Substitutions in a minibinder against an Actinomycetes phosphotransferase system EIIB protein

Target sequence: MSAKAESLIAAIGGRSNIGNVEACITRLRIEVSDPTKVDEEALREAGAFGVVLQGPVVQVVVGPEADALSAAMSKLLA

Starting binder sequence: SKYEEMEKKAKKIVKGKKVTNEKDFEKIMEEILKVFFKYSKESSEFIPKVFIGLDAVYEEFAKVFKDKKEFAKKSQELIEKFYEKNN

The predicted pose of the binder on its target:
């Protein structure tokens, strides 16, 4: 869980690029400062099924673990 | 956006359908999977697109499952099974 959360944070451009992380059923909704730093291939390697960029918001599809991953990421970003 | 297209497709399929048990969910899910697979056969697109659509219609299935985690676990199970069968 923690290692997967760390990999996801790195793939999104690191702590400095992340404003907020929320879970929505099967996906993570992540607000980012610079969308160009989001590494889609790295997100897939970290276990994401897919990624949708929508302006300053990154939707990362992770499946059933979305709530747990969101909580783990929030702890690391605190 | 592609995100909104997936949501619309799933909502259209579910519209007007009665869902009272897990068997109903599985029937509707099979229809969703067939429709989505028609448009994208690559697992890197198919699987996340299905999840996006399912999230948009979760409320229609909410009373069938204990919680959203069980909904997501069963959904993933059906998605992977369908993909393996049809790929």
């Amino acid at each position: 869980m923690s290692a997967k959360a760390e990999s996801l944070i790195a793939a999104i451009g690191g702590r400095s690029n992340i404003g907020n992380v929320e879970a929505c059923i099967t996906r993570l909704r992540i607000e980012v400062s610079d969308p160009t730093k989001v590494d889609e291939e790295a997100l897939r390697e970290a276990g994401a099924f897919g990624v949708v960029l929508q302006g300053p918001v990154v939707q990362v599809v992770v499946g059933p673990e979305a709530d747990a991953l969101s909580a783990a990421m929030s702890k690391l970003l605190a | 956006s592609k995100y909104e297209e997936m949501e619309k497709k799933a909502k259209k399929i579910v519209k007007g359908k009665k869902v009272t048990n897990e068997k109903d969910f599985e029937k509707i899910m099979e229809e969703i999977l067939k429709v989505f697979f028609k448009y994208s056969k690559e697992s890197s697109e198919f699987i996340p697109k299905v999840f996006i659509g399912l999230d948009a219609v979760y409320e229609e299935f909410a009373k069938v499952f204990k919680d959203k985690k069980e909904f997501a676990k069963k959904s993933q199970e059906l998605i992977e099974k369908f993909y393996e069968k049809n790929n």

The site comprises the target's Ile25–Thr26 loop and adjoining Arg27, a strand surface formed by Phe49, Gly50 and Val61, and a loop bearing Pro64. The 87-residue binder initially covers it mainly with helices 3 and 4. Nothing here is measured in a laboratory: all structures and effects come from computational prediction. Each step modifies, and is compared with, the best design so far, called the reference. Substitutions are always in the binder.

1. Ile52Met/Tyr58Met ranks far worse and is discarded. In the reference, these helix 3 residues rest against target Val61 and Ile25, respectively. The variant has no reliably modelled binding mode. Flexible methionines may fit less well than a branched side chain and a ring, but the two effects cannot be separated.

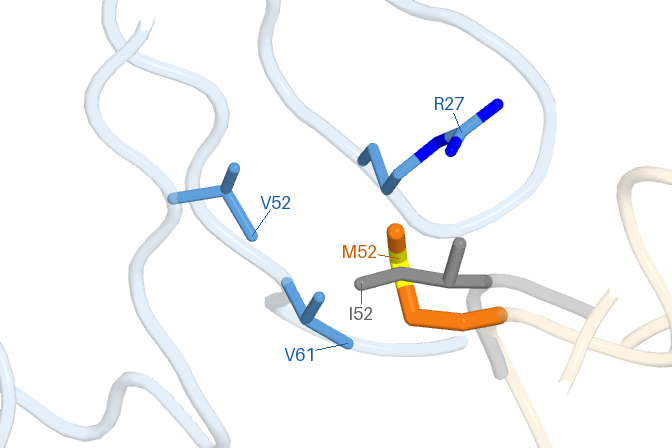
Ile52Met with target Arg27, Val52 and Val61; in close-ups the old side chain is gray, the new one orange and target residues blue. Only one of the repeated predictions is pictured each time, with dashes for its possible hydrogen bonds; only those that persist from model to model count as bonds in the text.

2. Ser43Lys is predicted to bind more tightly and becomes the reference. Neither side chain at this helix 3 position touches the target consistently, so contacts do not explain the gain.

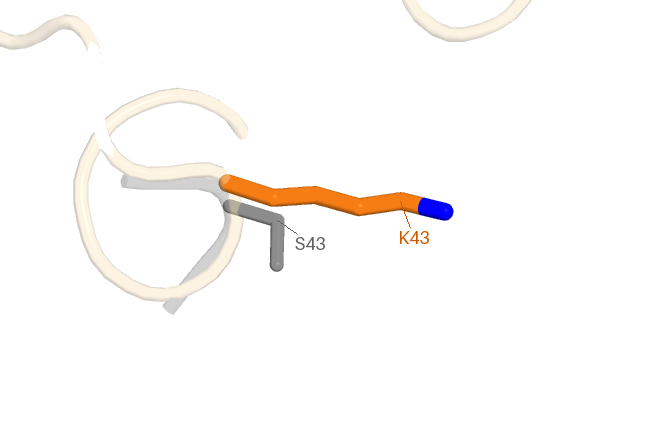
Ser43Lys, with no target residue near enough to be drawn.

3. Lys68Phe/Phe71Leu is predicted to bind much more weakly and is dropped. Both original helix 4 residues lie against target Ile25. Phe68 keeps that contact but cannot reproduce the lysine's salt bridge to target Asp67, and the smaller Leu71 loses steady contact altogether. Binder Tyr3 also leaves target Arg27 and Gln59. Either substitution could be responsible.

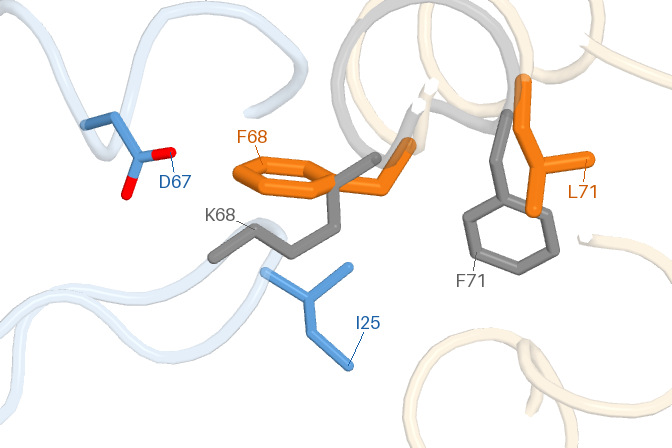
Lys68Phe/Phe71Leu with target Ile25 and Asp67.

4. Ala72Asp ranks far worse and is rejected. The helix 4 alanine sits against target Pro64, whereas the aspartate variant cannot be placed on the target with confidence. A larger, charged group probably fits poorly against the proline ring, where it would shed water without gaining a partner.

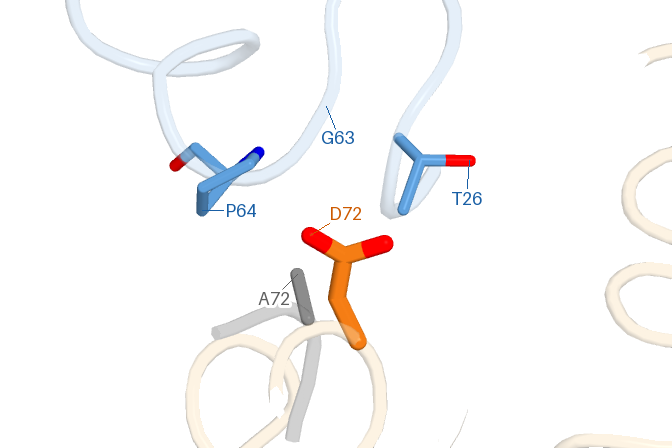
Ala72Asp with target Thr26, Gly63 and Pro64.

5. Met29Leu/Pro48Ala ranks better, and both substitutions are carried forward. Position 29, in helix 2, has no stable target contact in either form. In helix 3, Ala48 retains the proline's contacts with target Phe49 and Val61 but not Gly50. Binder Glu7 gains a salt bridge to target Arg27 as binder Tyr3 leaves it, and binder Phe51 reaches target Gly63. Alanine may favor a more regular helix, although its contribution is not isolated.

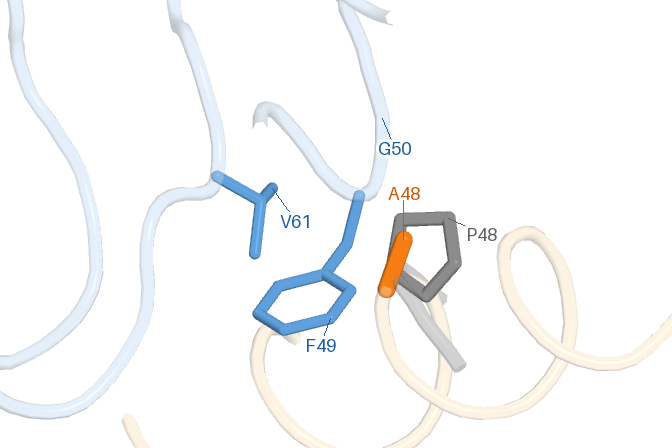
Pro48Ala with target Phe49, Gly50 and Val61.

6. Tyr58His/Lys69Ser is predicted to bind more weakly and is not kept. His58 still meets target Ile25, with a smaller, more polar ring. In helix 4, Lys69 lies along target Pro64 and pairs with target Glu65, whereas serine only grazes the proline and forms no salt bridge. The pairing of binder Glu7 with target Arg27 also disappears. The lost reach and charge at position 69 plausibly contribute.

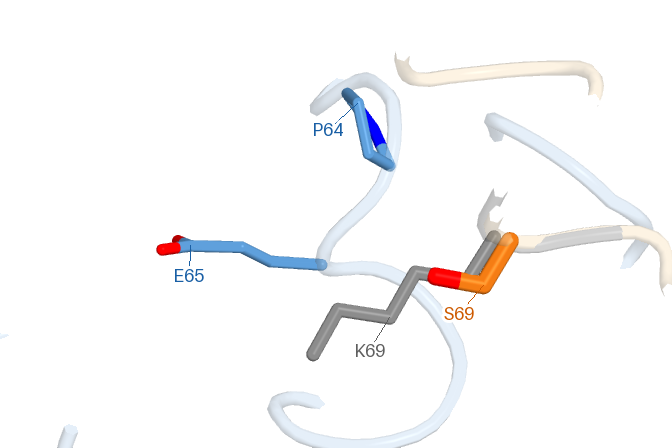
Lys69Ser with target Pro64 and Glu65.

7. Glu4Asp/Ile47Val ranks far worse, leaving the reference unchanged. Glu4, in the N-terminal loop, only brushes target Gln54, and aspartate makes no lasting contact. Val47 in helix 3 still touches target Phe49, as isoleucine does, while binder Lys69 comes away from target Pro64. Valine may cover the ring less fully, but these modest changes do not clearly account for so large a drop.

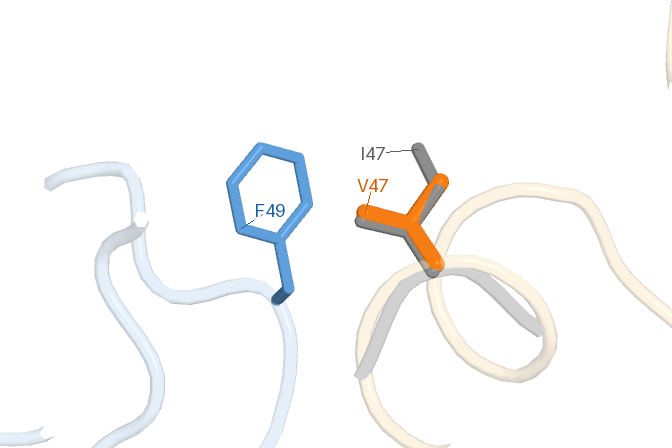
Ile47Val with target Phe49.

8. Glu7Ile/Ala48Gly is predicted to bind much more weakly and is set aside. Ile7 in helix 1 gives up the salt bridge to target Arg27. Gly48 replaces alanine's packing against target Phe49 and Val61 with glancing contacts. The binder shifts, and its Ser44 forms hydrogen bonds with the backbone of target Val51. Meanwhile, binder Phe51, Ile52 and Asp55 lose their links to target Gly63, Val61 and the Thr26 backbone, respectively. Glycine may unseat helix 3 by removing a methyl group and adding flexibility.

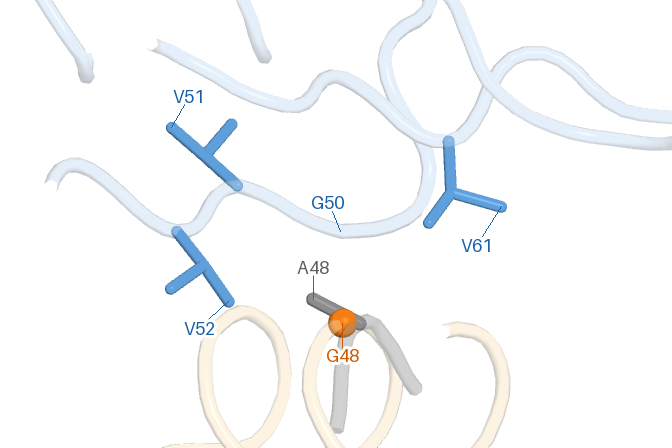
Ala48Gly with target Gly50, Val51, Val52 and Val61, the old binder superposed on the new pose.

9. Glu7Asp/Lys73Glu is predicted to bind more tightly and becomes the reference. The shorter Asp7 loses the salt bridge to target Arg27. Glu73 in helix 4 stays against target Pro64, though it brings a like charge near target Glu65. Binder Ser44 gains a hydrogen bond to target Arg44, but the contacts otherwise offer little explanation, and neither substitution can be credited alone. The salt bridge from position 7 appears dispensable, which casts more suspicion on Gly48 in step 8.

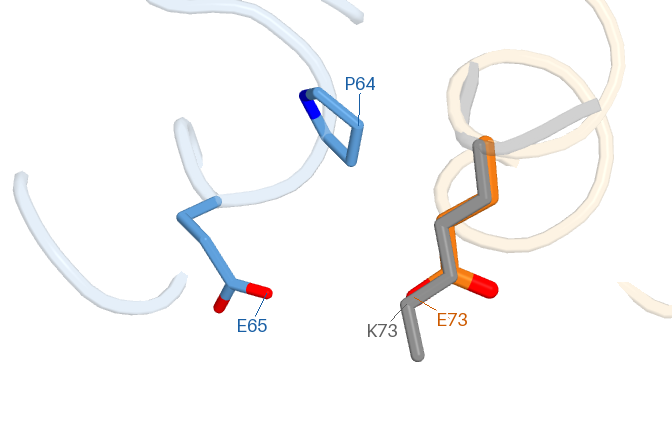
Lys73Glu with target Pro64 and Glu65.

10. Tyr3Phe ranks about the same and is not adopted. Both rings contact target Val52 from the binder's N-terminal loop, suggesting that the hydroxyl adds little in this arrangement.

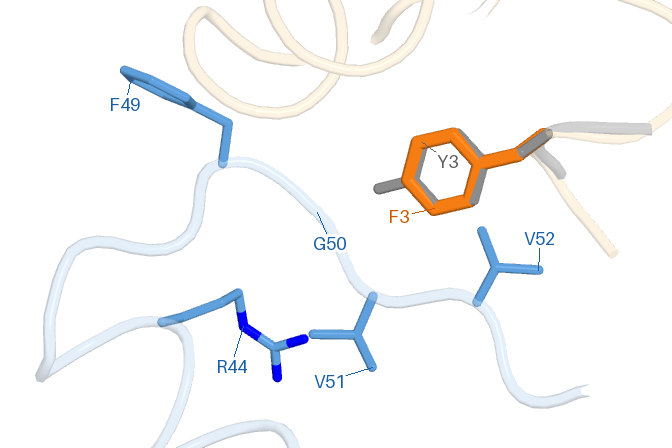
Tyr3Phe with target Arg44, Phe49, Gly50, Val51 and Val52.

11. Lys69Asp ranks far worse and is discarded. Aspartate still touches target Pro64 but loses the salt bridge to target Glu65. The binder moves: its Ser44 trades target Arg44 for the Val51 backbone, its Ala48 leaves target Phe49, and its Tyr3 leaves target Val52. This single substitution supports the inference from step 6 that a long, positive side chain suits position 69.

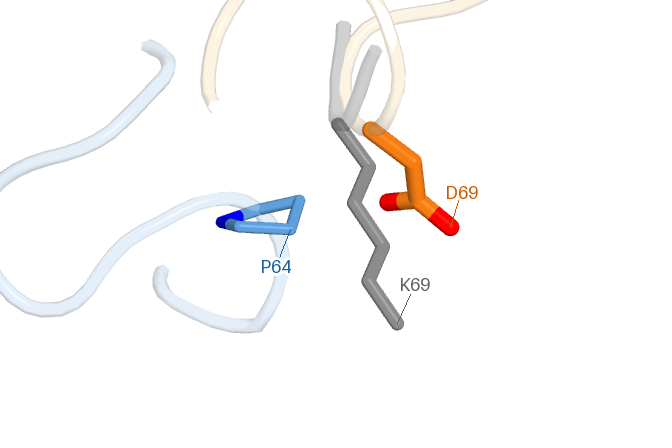
Lys69Asp with target Pro64, the old binder superposed on the new pose.

12. Gln76Leu leaves predicted binding essentially unchanged, so glutamine stays. Leucine in helix 4 packs against target Phe49 and Pro64, which glutamine only skims. Extra nonpolar contact here brings no evident benefit.

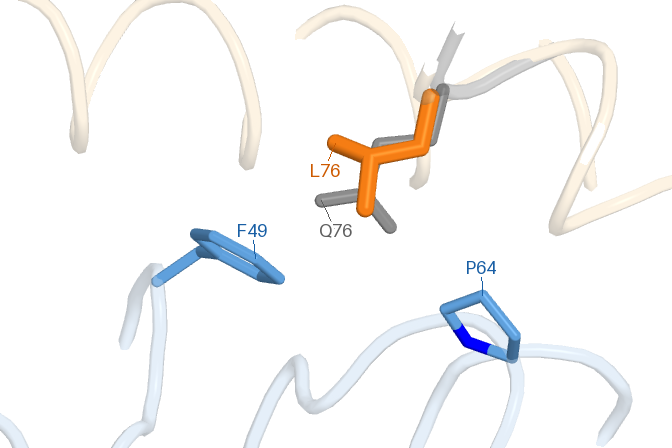
Gln76Leu with target Phe49 and Pro64.

13. Ser44Phe/Ala72Asp ranks far worse and is dropped. In the reference, Ser44 in helix 3 hydrogen-bonds to target Arg44 and Ala72 meets target Pro64; the variant yields no dependable complex. Phenylalanine cannot make that bond, but Ala72Asp alone has the same effect in step 4, so little can be concluded about position 44.

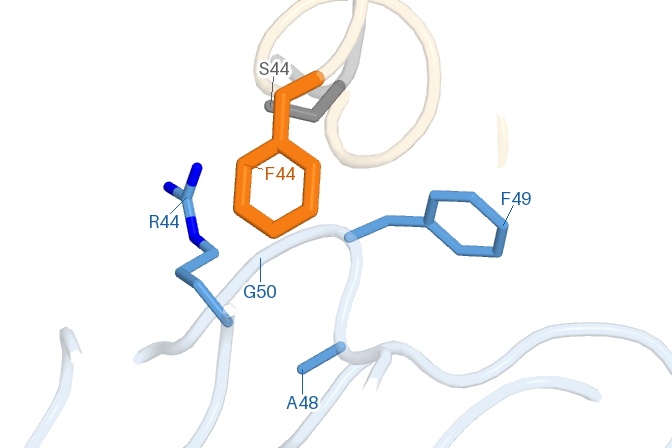
Ser44Phe with target Arg44, Ala48, Phe49 and Gly50, the variant superposed on the earlier design's pose.

14. Asp55Trp is predicted to bind much more weakly and is rejected. Asp55 in helix 3 nestles against target Ile25 and Thr26, hydrogen-bonds to the threonine's side chain and backbone, and forms a salt bridge with target Arg27. With tryptophan, the placement of the binder is uncertain. The bulky, neutral ring probably neither fits this loop nor satisfies its polar groups.

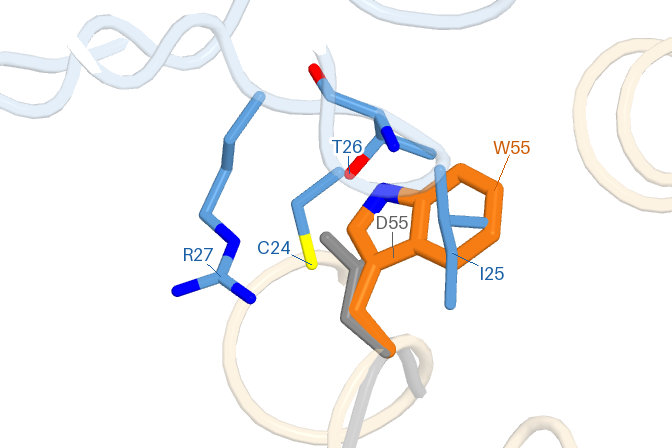
Asp55Trp with target Cys24, Ile25, Thr26 and Arg27, the variant superposed on the earlier design's pose.

15. Glu42Ala/Asp55Thr also ranks far worse and is not kept. Ala42 removes only a marginal loop contact with target Arg44. Thr55 retains contact with target Ile25 and a hydrogen bond to Thr26, but loses the backbone hydrogen bond and the Arg27 salt bridge. Position 55 is the likelier cause, which with step 14 suggests that the carboxylate matters as well as small size.

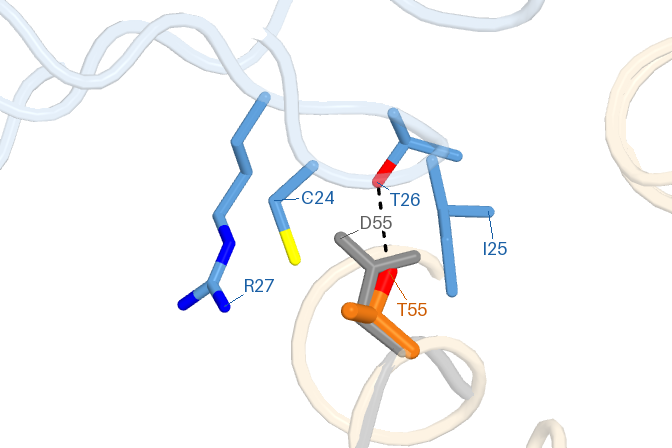
Asp55Thr with target Cys24, Ile25, Thr26 and Arg27.

16. Lys2Gln/Phe51Leu is predicted to bind more weakly and is set aside. Gln2 removes a positive charge from the N-terminal loop near target Arg44, which should be harmless or helpful. Phe51 in helix 3 spans target Thr26, Phe49, Val61 and Gly63, whereas leucine reaches only Thr26 and Val61. Binder Gln76 settles against target Phe49, but binder Ser44 and Lys69 lose contact with target Arg44 and Pro64, respectively. The missing aromatic ring is the more plausible cause.

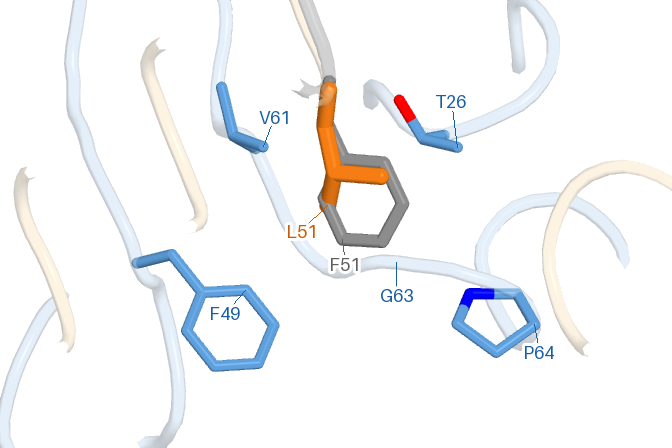
Phe51Leu with target Thr26, Phe49, Val61, Gly63 and Pro64.

The best design is that of step 9, carrying Glu7Asp/Met29Leu/Ser43Lys/Pro48Ala/Lys73Glu. It ranks far better than the start and has a confidently predicted interface.

Final binder sequence: SKYEEMDKKAKKIVKGKKVTNEKDFEKILEEILKVFFKYSKEKSEFIAKVFIGLDAVYEEFAKVFKDKKEFAEKSQELIEKFYEKNN

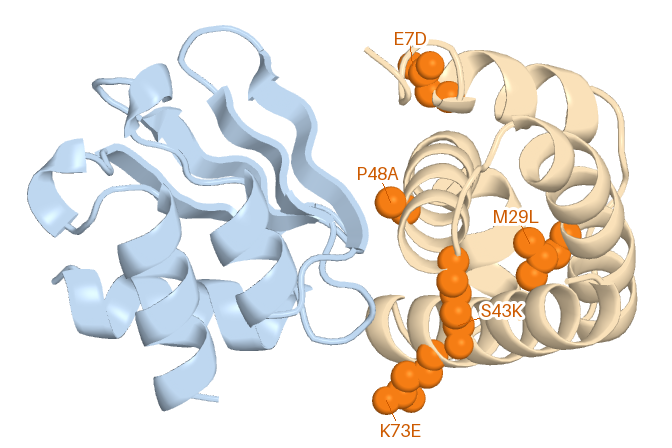
The whole final complex, with the target pale blue, the binder pale orange and side chains that differ from the start as orange spheres.

For this target, the predictions favor an interface carried by binder helices 3 and 4. Single substitutions give the clearest preferences: aspartate at 55 for target Thr26 and Arg27, lysine at 69 for target Glu65, and a small nonpolar residue at 72 against target Pro64. Lysine at 43 is also favored, without direct contact.

Paired substitutions suggest, less firmly, keeping Ile47, Ala48, Phe51 and Ile52 over the target's Phe49–Val61 surface, and Tyr58, Phe71 and the long side chain of Lys68 around target Ile25. The predictions disfavor aspartate at 69 or 72, a bulky or neutral replacement at 55 and, probably, glycine at 48 or smaller side chains at 47, 51, 58 and 71. Making position 3 or 76 more hydrophobic offers no predicted gain.